Nanobody Recognition of a YbaK-Domain Protein

The target is the YbaK/aminoacyl-tRNA synthetase-associated domain-containing protein from Succinivibrionaceae.

Target sequence: MYTPEGMLQLLSARSIAFKLYHHPPVGCGDCAHLFPKVDGVILKNLVLTTKKKRPLVLFTLPLNATANLKAVADALNLPRFSFARHSDLCFIGVPPGMVSPLALLNDVGCELIYAVPEELLSLPLVNCHPLRNNMSIDIKLSDLHRLVQESGHQIHVLKGCLNA

Starting nanobody, numbered sequentially like the target: QVKLEESGGGLVQAGGSLRLSCAASGSTSSIVFMGWFRQAPGKEREFVADIRVSDGDPYYADSVKGRFTIYRDNYKNTVYLQMNSLKPEDTAVYYCNAQTEDPSVAYWGQGTQVTVSS

In silico complex, binder last:
Amino acid sequence: MYTPEGMLQLLSARSIAFKLYHHPPVGCGDCAHLFPKVDGVILKNLVLTTKKKRPLVLFTLPLNATANLKAVADALNLPRFSFARHSDLCFIGVPPGMVSPLALLNDVGCELIYAVPEELLSLPLVNCHPLRNNMSIDIKLSDLHRLVQESGHQIHVLKGCLNA
Amino acid sequence: QVKLEESGGGLVQAGGSLRLSCAASGSTSSIVFMGWFRQAPGKEREFVADIRVSDGDPYYADSVKGRFTIYRDNYKNTVYLQMNSLKPEDTAVYYCNAQTEDPSVAYWGQGTQVTVSS
């Protein structure tokens, strides 16, 4: 299971280009002036569950977009979602608030379905957390998605799943 | 931004009860869970309980299950933690937490001290 440091070492060992930023934890008071200007489009990561608690869905989208959760569920042929709670994520060893597509490398059993809106695919450079929310990295979306696929996860590209 | 204000901490004898409250203000529409963590001196902050905003579904750490009850007042965006049958090991600073739909974004209160004397 990768730690934040182990994740960065993996990227370097794979010769994957990334730019690392350090900042206060996201959501920490009025710290906006302390956050660096990043080059990649910042991602947000919804972790969704259903009444049966499985499958879990990781829906990753641009920070400024809003998900249409009914459309996401319909596109995946799943019942209505609820947000997953912290205890639903213990199996990947990621602390609360640290989930990103990089966390899928710790999901060895592929308990998470990974889905993205089609609009994400037009963004060549993105920014996400390497398993810790006081750091973020700029990374090519293609490199991020190659790592996701190598972890055994399919990338579900969904149409019409963002609100206007 | 979301602001969390805690209250209700204090000193209580073992076996006693306290009720903590946490009021959320600001941009609260993105909040999907509210709950409590606690931190004893020299220990890591640990989960206590949370409640899902959409349906009021509670979840408890094993160490407090059956003794603590979390509940919510929808009108005030306020979450309460009723702590019964308190033990000295419950002594800690209790922090309110609000989790947004993005798991990487959460808000914390300033903390309120709970001290359980033997």

The complexes described here, and the verdicts on binding drawn from them, are computed predictions; nothing was measured.

1. The first design makes one edit to the starting nanobody, Y107F, near the end of CDR3. Binding affinity following Y107F is predicted to turn out much higher. The tyrosine rests against the target's G27, and the phenylalanine stays there. Elsewhere in CDR3, binder E101 gains a salt bridge with target K44, and S104 gains a backbone-to-backbone hydrogen bond with P96. Losing the hydroxyl probably suits a spot where the tyrosine made no hydrogen bond. Y107F is carried forward, and this design becomes the template, the best so far, against which the next is judged.

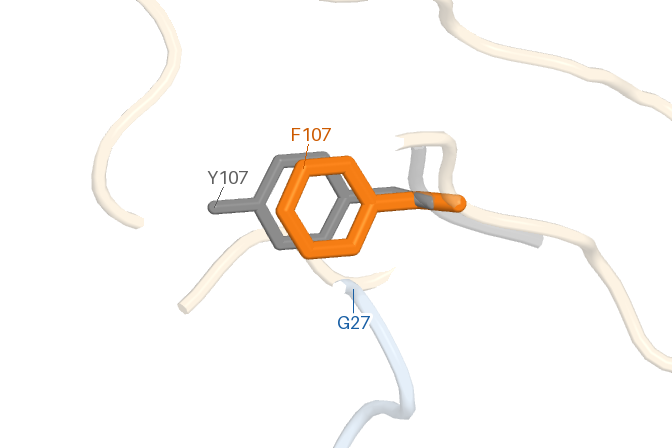
Y107F beside target residue G27, with the old side chain in gray, the new one in orange and the target's residues in blue. Throughout, dashed lines are the polar contacts of just the one model drawn; a bond that most other predictions lack is treated as absent in the text.

2. The next design combines D50T in CDR2 with D102K and F107L in CDR3. Together, D50T, D102K and F107L are likely, relative to the template, to be strongly detrimental to binding the target. In the template, D50 forms a salt bridge with target R85, D102 lies against K44 and N45 while its side chain hydrogen-bonds to the backbone of N45, and F107 covers G27. The model offers no reliable placement for the replacements. Charge is a plausible reason: threonine cannot pair with R85, and a lysine at 102 would face K44 with like charge. The three effects cannot be separated, and the template stands.

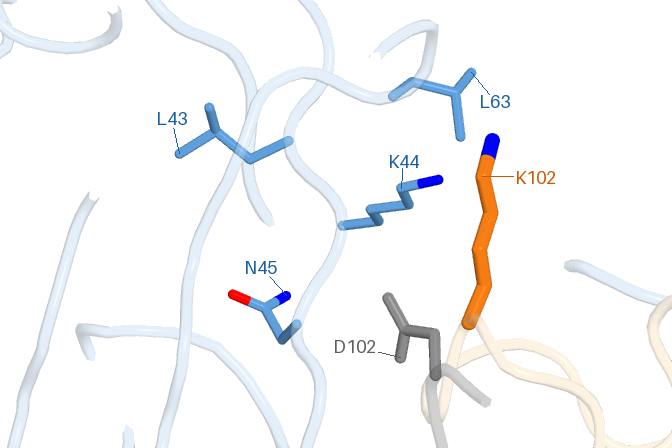
D102K, laid onto the earlier design's pose, near target residues L43, K44, N45 and L63.

3. Here F33R in CDR1 joins E101L and D102S in CDR3. Bottom line on F33R, E101L and D102S: much poorer predicted binding. F33 lies across target residues F83, A84 and R85; E101 pairs with K44 and also touches L46 and F83; D102 holds the backbone of N45. None of the new side chains can be placed with confidence. An arginine at 33 would probably be repelled by R85, though the other two edits may share the blame. The template is kept.

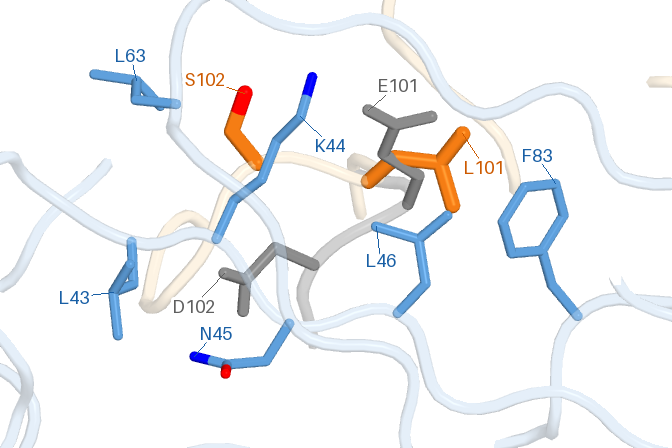
E101L and D102S, laid onto the earlier design's pose, near target residues K44, N45, L46 and F83.

4. This design changes only V32I, in CDR1. Modeling suggested that, upon V32I, the binder lost much of its affinity for the target. Valine and isoleucine both sit against target F83, so the direct contact survives. The losses lie in CDR3: E101 gives up its salt bridge with K44, and P103 leaves L89 and P96, while gaining a backbone hydrogen bond with G97. The added bulk may disturb the neighboring loop, but the contacts do not fully explain so large a drop. V32 stays.

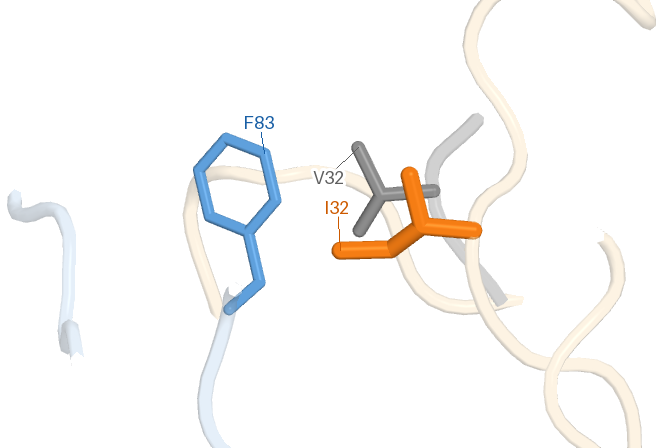
V32I against target residue F83.

5. Two CDR2 edits, D57Y and Y59N, are paired with S104Q in CDR3. Following D57Y, Y59N and S104Q, this binder is predicted to bind the target far more weakly. D57 meets target R85 twice, through a salt bridge and a backbone hydrogen bond; Y59 lies over R85 and S87; the backbone of S104 hydrogen-bonds to P96 and N133. The new side chains have no trustworthy position. Removing the acid that pairs with R85 is a likely cost, but the edits came as a group. None is kept.

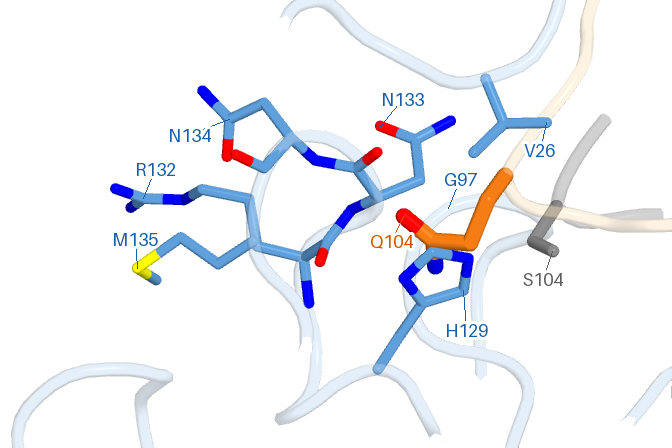
S104Q, laid onto the earlier design's pose, near target residues G97, H129, R132 and N133.

6. A single CDR3 edit, D102N, swaps an acid for its amide. Bearing the D102N substitution, the binder is predicted to bind the target much less strongly. Asparagine still touches target K44 but loses both the contact with N45 and the side-chain hydrogen bond to that residue's backbone. Framework residues F37 and F47 also come away from H86, and P103 from L89. The lost hydrogen bond is a reasonable part of the explanation. D102 remains in the template.

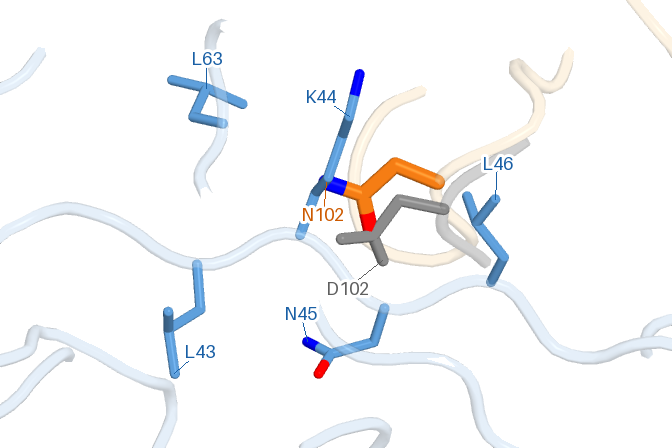
D102N near target residues K44, N45 and L46.

7. F33D in CDR1 is combined with D102Y and P103M in CDR3. Binding affinity following F33D, D102Y and P103M is predicted to turn out about unchanged, although the binder shifts on the target. D33 keeps only slight contact with A84 and R85, where phenylalanine had lain flush. In return, Y102 hydrogen-bonds to K44 and touches N45 and L46, while M103 forms backbone hydrogen bonds with N45, G97, M98 and V99. The salt bridge between E101 and K44 disappears. Gains in CDR3 may offset the loss at 33. With no clear advantage, the trio is not adopted.

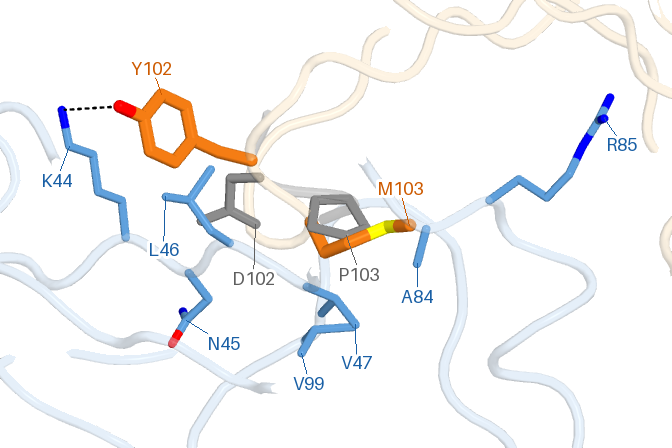
P103M and D102Y near target residues K44, N45, L46, V47 and V99.

8. Q99T is a lone edit at the start of CDR3. Q99T is likely, relative to the template, to be strongly detrimental to binding the target. Glutamine only grazes target residues A84 and H86, and the shorter threonine makes no lasting contact. Further along, E101 loses K44 and L46, and D102 loses N45, while P103 picks up N45, L46 and a backbone hydrogen bond with G97. So slight a direct contact cannot account for the drop; an indirect effect on the loop is possible. Q99 is retained.

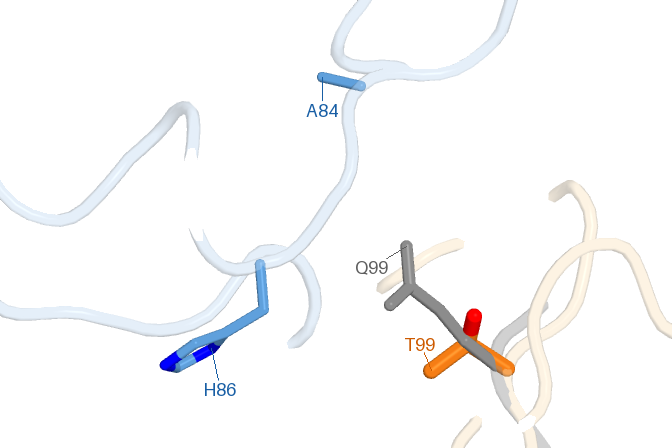
Q99T near target residues A84 and H86.

9. This design carries V32T in CDR1, Y59S in CDR2 and E101L in CDR3. Bottom line on V32T, Y59S and E101L: much poorer predicted binding. T32 loses the template's contact with target F83, S59 trades broad contact with R85 and S87 for a hydrogen bond to S87, and L101 merely skims F83 without the salt bridge to K44. The pose moves, F33 leaves F83 and A84, and a new salt bridge between binder E44 and target R132 does not compensate. Less hydrophobic cover over F83 is a likely factor, though no single edit can be blamed. The template stays.

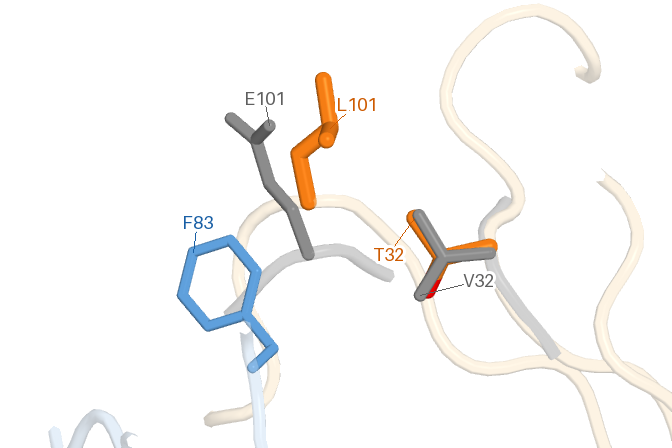
E101L and V32T around target residue F83, with the old binder laid onto the new pose.

10. Y59I in CDR2 comes with P103L and S104E in CDR3. Modeling suggested that, upon Y59I, P103L and S104E, the binder lost much of its affinity for the target. In the template, Y59 covers R85 and S87, P103 nestles among V47, L89, P96 and V99, and S104 makes backbone hydrogen bonds with P96 and N133. The altered residues cannot be positioned reliably. Glutamate is much larger than serine and may crowd position 104, but the grouping hides each edit's share. All three are dropped.

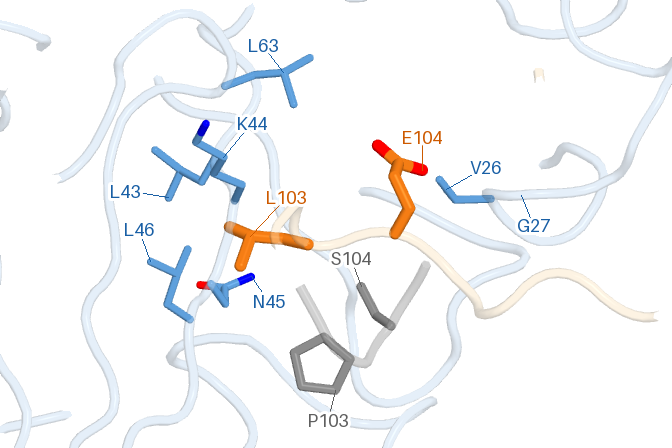
P103L and S104E, laid onto the earlier design's pose, near target residues V26, G27, K44, N45 and L46.

11. Q99L puts a greasy side chain at the start of CDR3. Following Q99L, this binder is predicted to bind the target more weakly. Leucine actually makes firmer contact with target H86 than glutamine did, and binder N97 gains a hydrogen bond to H86. Against that, E101 loses its salt bridge with K44, P103 moves off P96, and S104 loses its backbone hydrogen bond there. The local gain perhaps comes at the expense of the rest of the loop. The template keeps Q99.

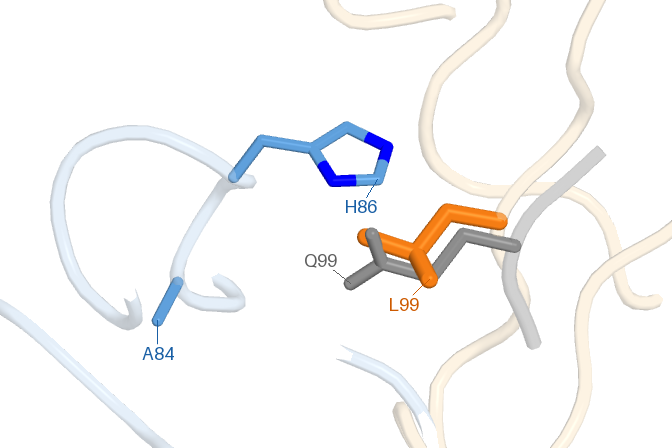
Q99L near target residues A84 and H86.

12. P58E places an acid in CDR2, close to the target's R85. Bearing the P58E substitution, the binder is predicted to bind the target with about unchanged strength. Proline has only a marginal contact with R85, and so does glutamate: no salt bridge appears despite the opposite charges. The side chain probably contributes little at this edge position. The edit is not carried forward.

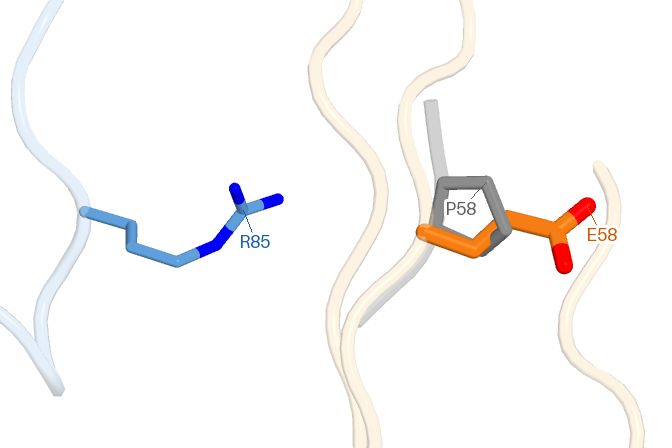
P58E near target residue R85.

13. D50V and Y59V in CDR2 are joined by D102G in CDR3. Binding affinity following D50V, Y59V and D102G is predicted to turn out much lower. The template's D50 pairs with target R85, Y59 covers R85 and S87, and D102 grips the backbone of N45. No dependable pose emerges for the replacements. Valine cannot replace the charge of D50, a probable contributor, though the other losses may matter as much. The template is unchanged.

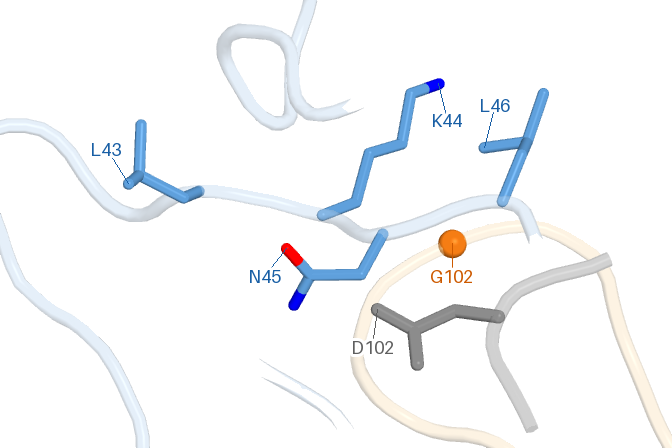
D102G, laid onto the earlier design's pose, near target residues K44, N45 and L46.

14. Three CDR3 edits arrive together: Q99N, D102N and P103V. Q99N, D102N and P103V are likely, relative to the template, to be beneficial for binding the target. N99 has only slight contact with H86 and P96. N102 touches K44 and, this time, keeps the side-chain hydrogen bond to the backbone of N45. V103 forms backbone hydrogen bonds with N45, G97, M98 and V99, and S104 now reaches N45 and the backbone of V99 with its side chain. The salt bridge between E101 and K44 is lost. Freed from proline's ring, the backbone at 103 can probably bond more readily. The credit belongs to the group, and all three edits enter the new template.

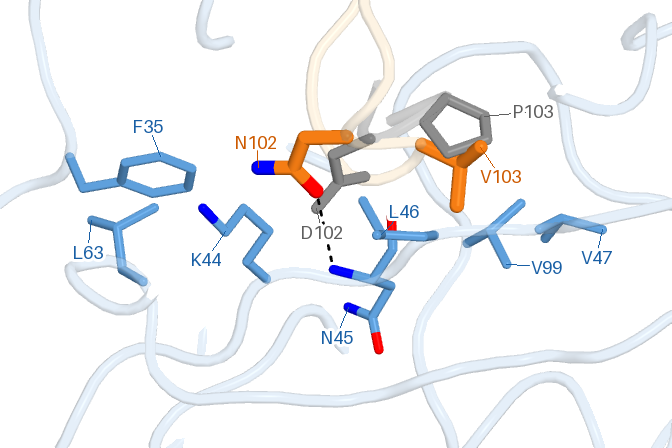
P103V and D102N near target residues K44, N45, V47 and V99.

15. N102H revisits CDR3 on the new template. Bottom line on N102H: much poorer predicted binding. Asparagine touches target K44 and hydrogen-bonds to the backbone of N45; histidine only brushes K44, N45 and L46. Next door, V103 loses its contact with N45 and its backbone hydrogen bonds with M98 and V99. Histidine's failure to replace the lost hydrogen bond is a likely reason. N102 stays.

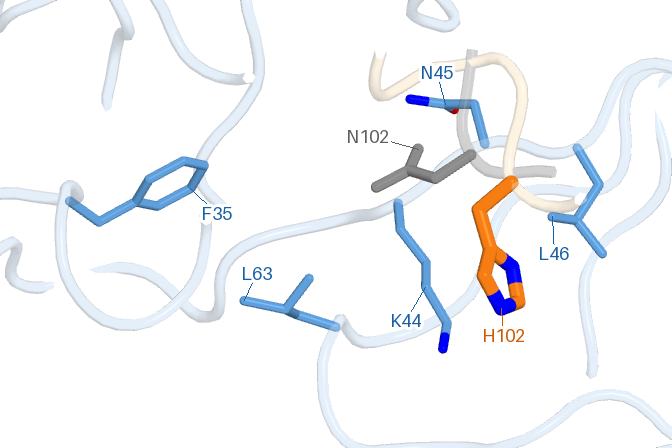
N102H near target residues K44, N45 and L46.

16. V103R exchanges a compact side chain in CDR3 for a long, charged one. Modeling suggested that, upon V103R, the binder gained affinity for the target. The backbone hydrogen bonds with N45 and V99 persist, as does contact with V47 and V99, while those with G97 and M98 are lost. In exchange, the arginine side chain hydrogen-bonds to the backbone of A84. That extra reach, unavailable to valine, plausibly tips the balance. V103R is carried forward.

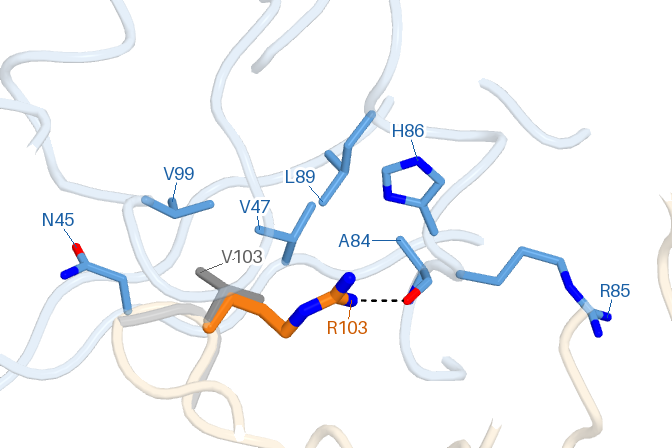
V103R near target residues N45, V47, A84 and V99.

This last design is the overall best, predicted to bind far more strongly than the starting nanobody, from which it differs by Q99N, D102N, P103R and Y107F.

Final design: QVKLEESGGGLVQAGGSLRLSCAASGSTSSIVFMGWFRQAPGKEREFVADIRVSDGDPYYADSVKGRFTIYRDNYKNTVYLQMNSLKPEDTAVYYCNANTENRSVAFWGQGTQVTVSS

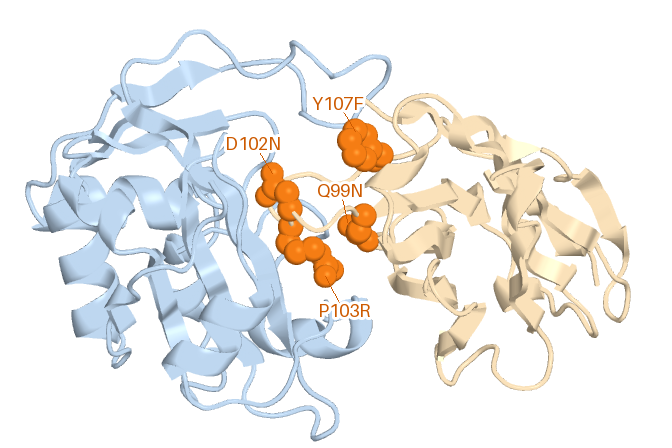
The whole final complex, with the target in pale blue, the binder in pale orange and the side chains that differ from the start shown as orange spheres.

What this target wants, as far as the predictions go, is acid in CDR2, hydrophobic cover in CDR1 and a hydrogen-bonding CDR3. D50 and D57 both pair with target R85, and every group that removed either one fared much worse. Y59 covers R85 and S87; its replacements also failed, but always in company. V32 and F33 cover F83: even V32I alone is costly, while F33D was tolerated only alongside other changes.

In CDR3, position 102 favors a side chain that hydrogen-bonds to the backbone of N45. Asparagine works in the final loop but not when introduced alone into the earlier one, so context matters. Position 103 favors backbone bonding to N45 and V99, with arginine adding a hold on A84. Serine at 104 is best left small, and phenylalanine at 107 is favored over tyrosine beside G27. Position 99 dislikes threonine and leucine, and 58 seems indifferent. The salt bridge between E101 and K44 is dispensable, since the final design lacks it, though E101L appeared only in failing groups. The predictions favor avoiding the loss of acids facing R85, and they caution against judging a CDR3 edit apart from its neighbors.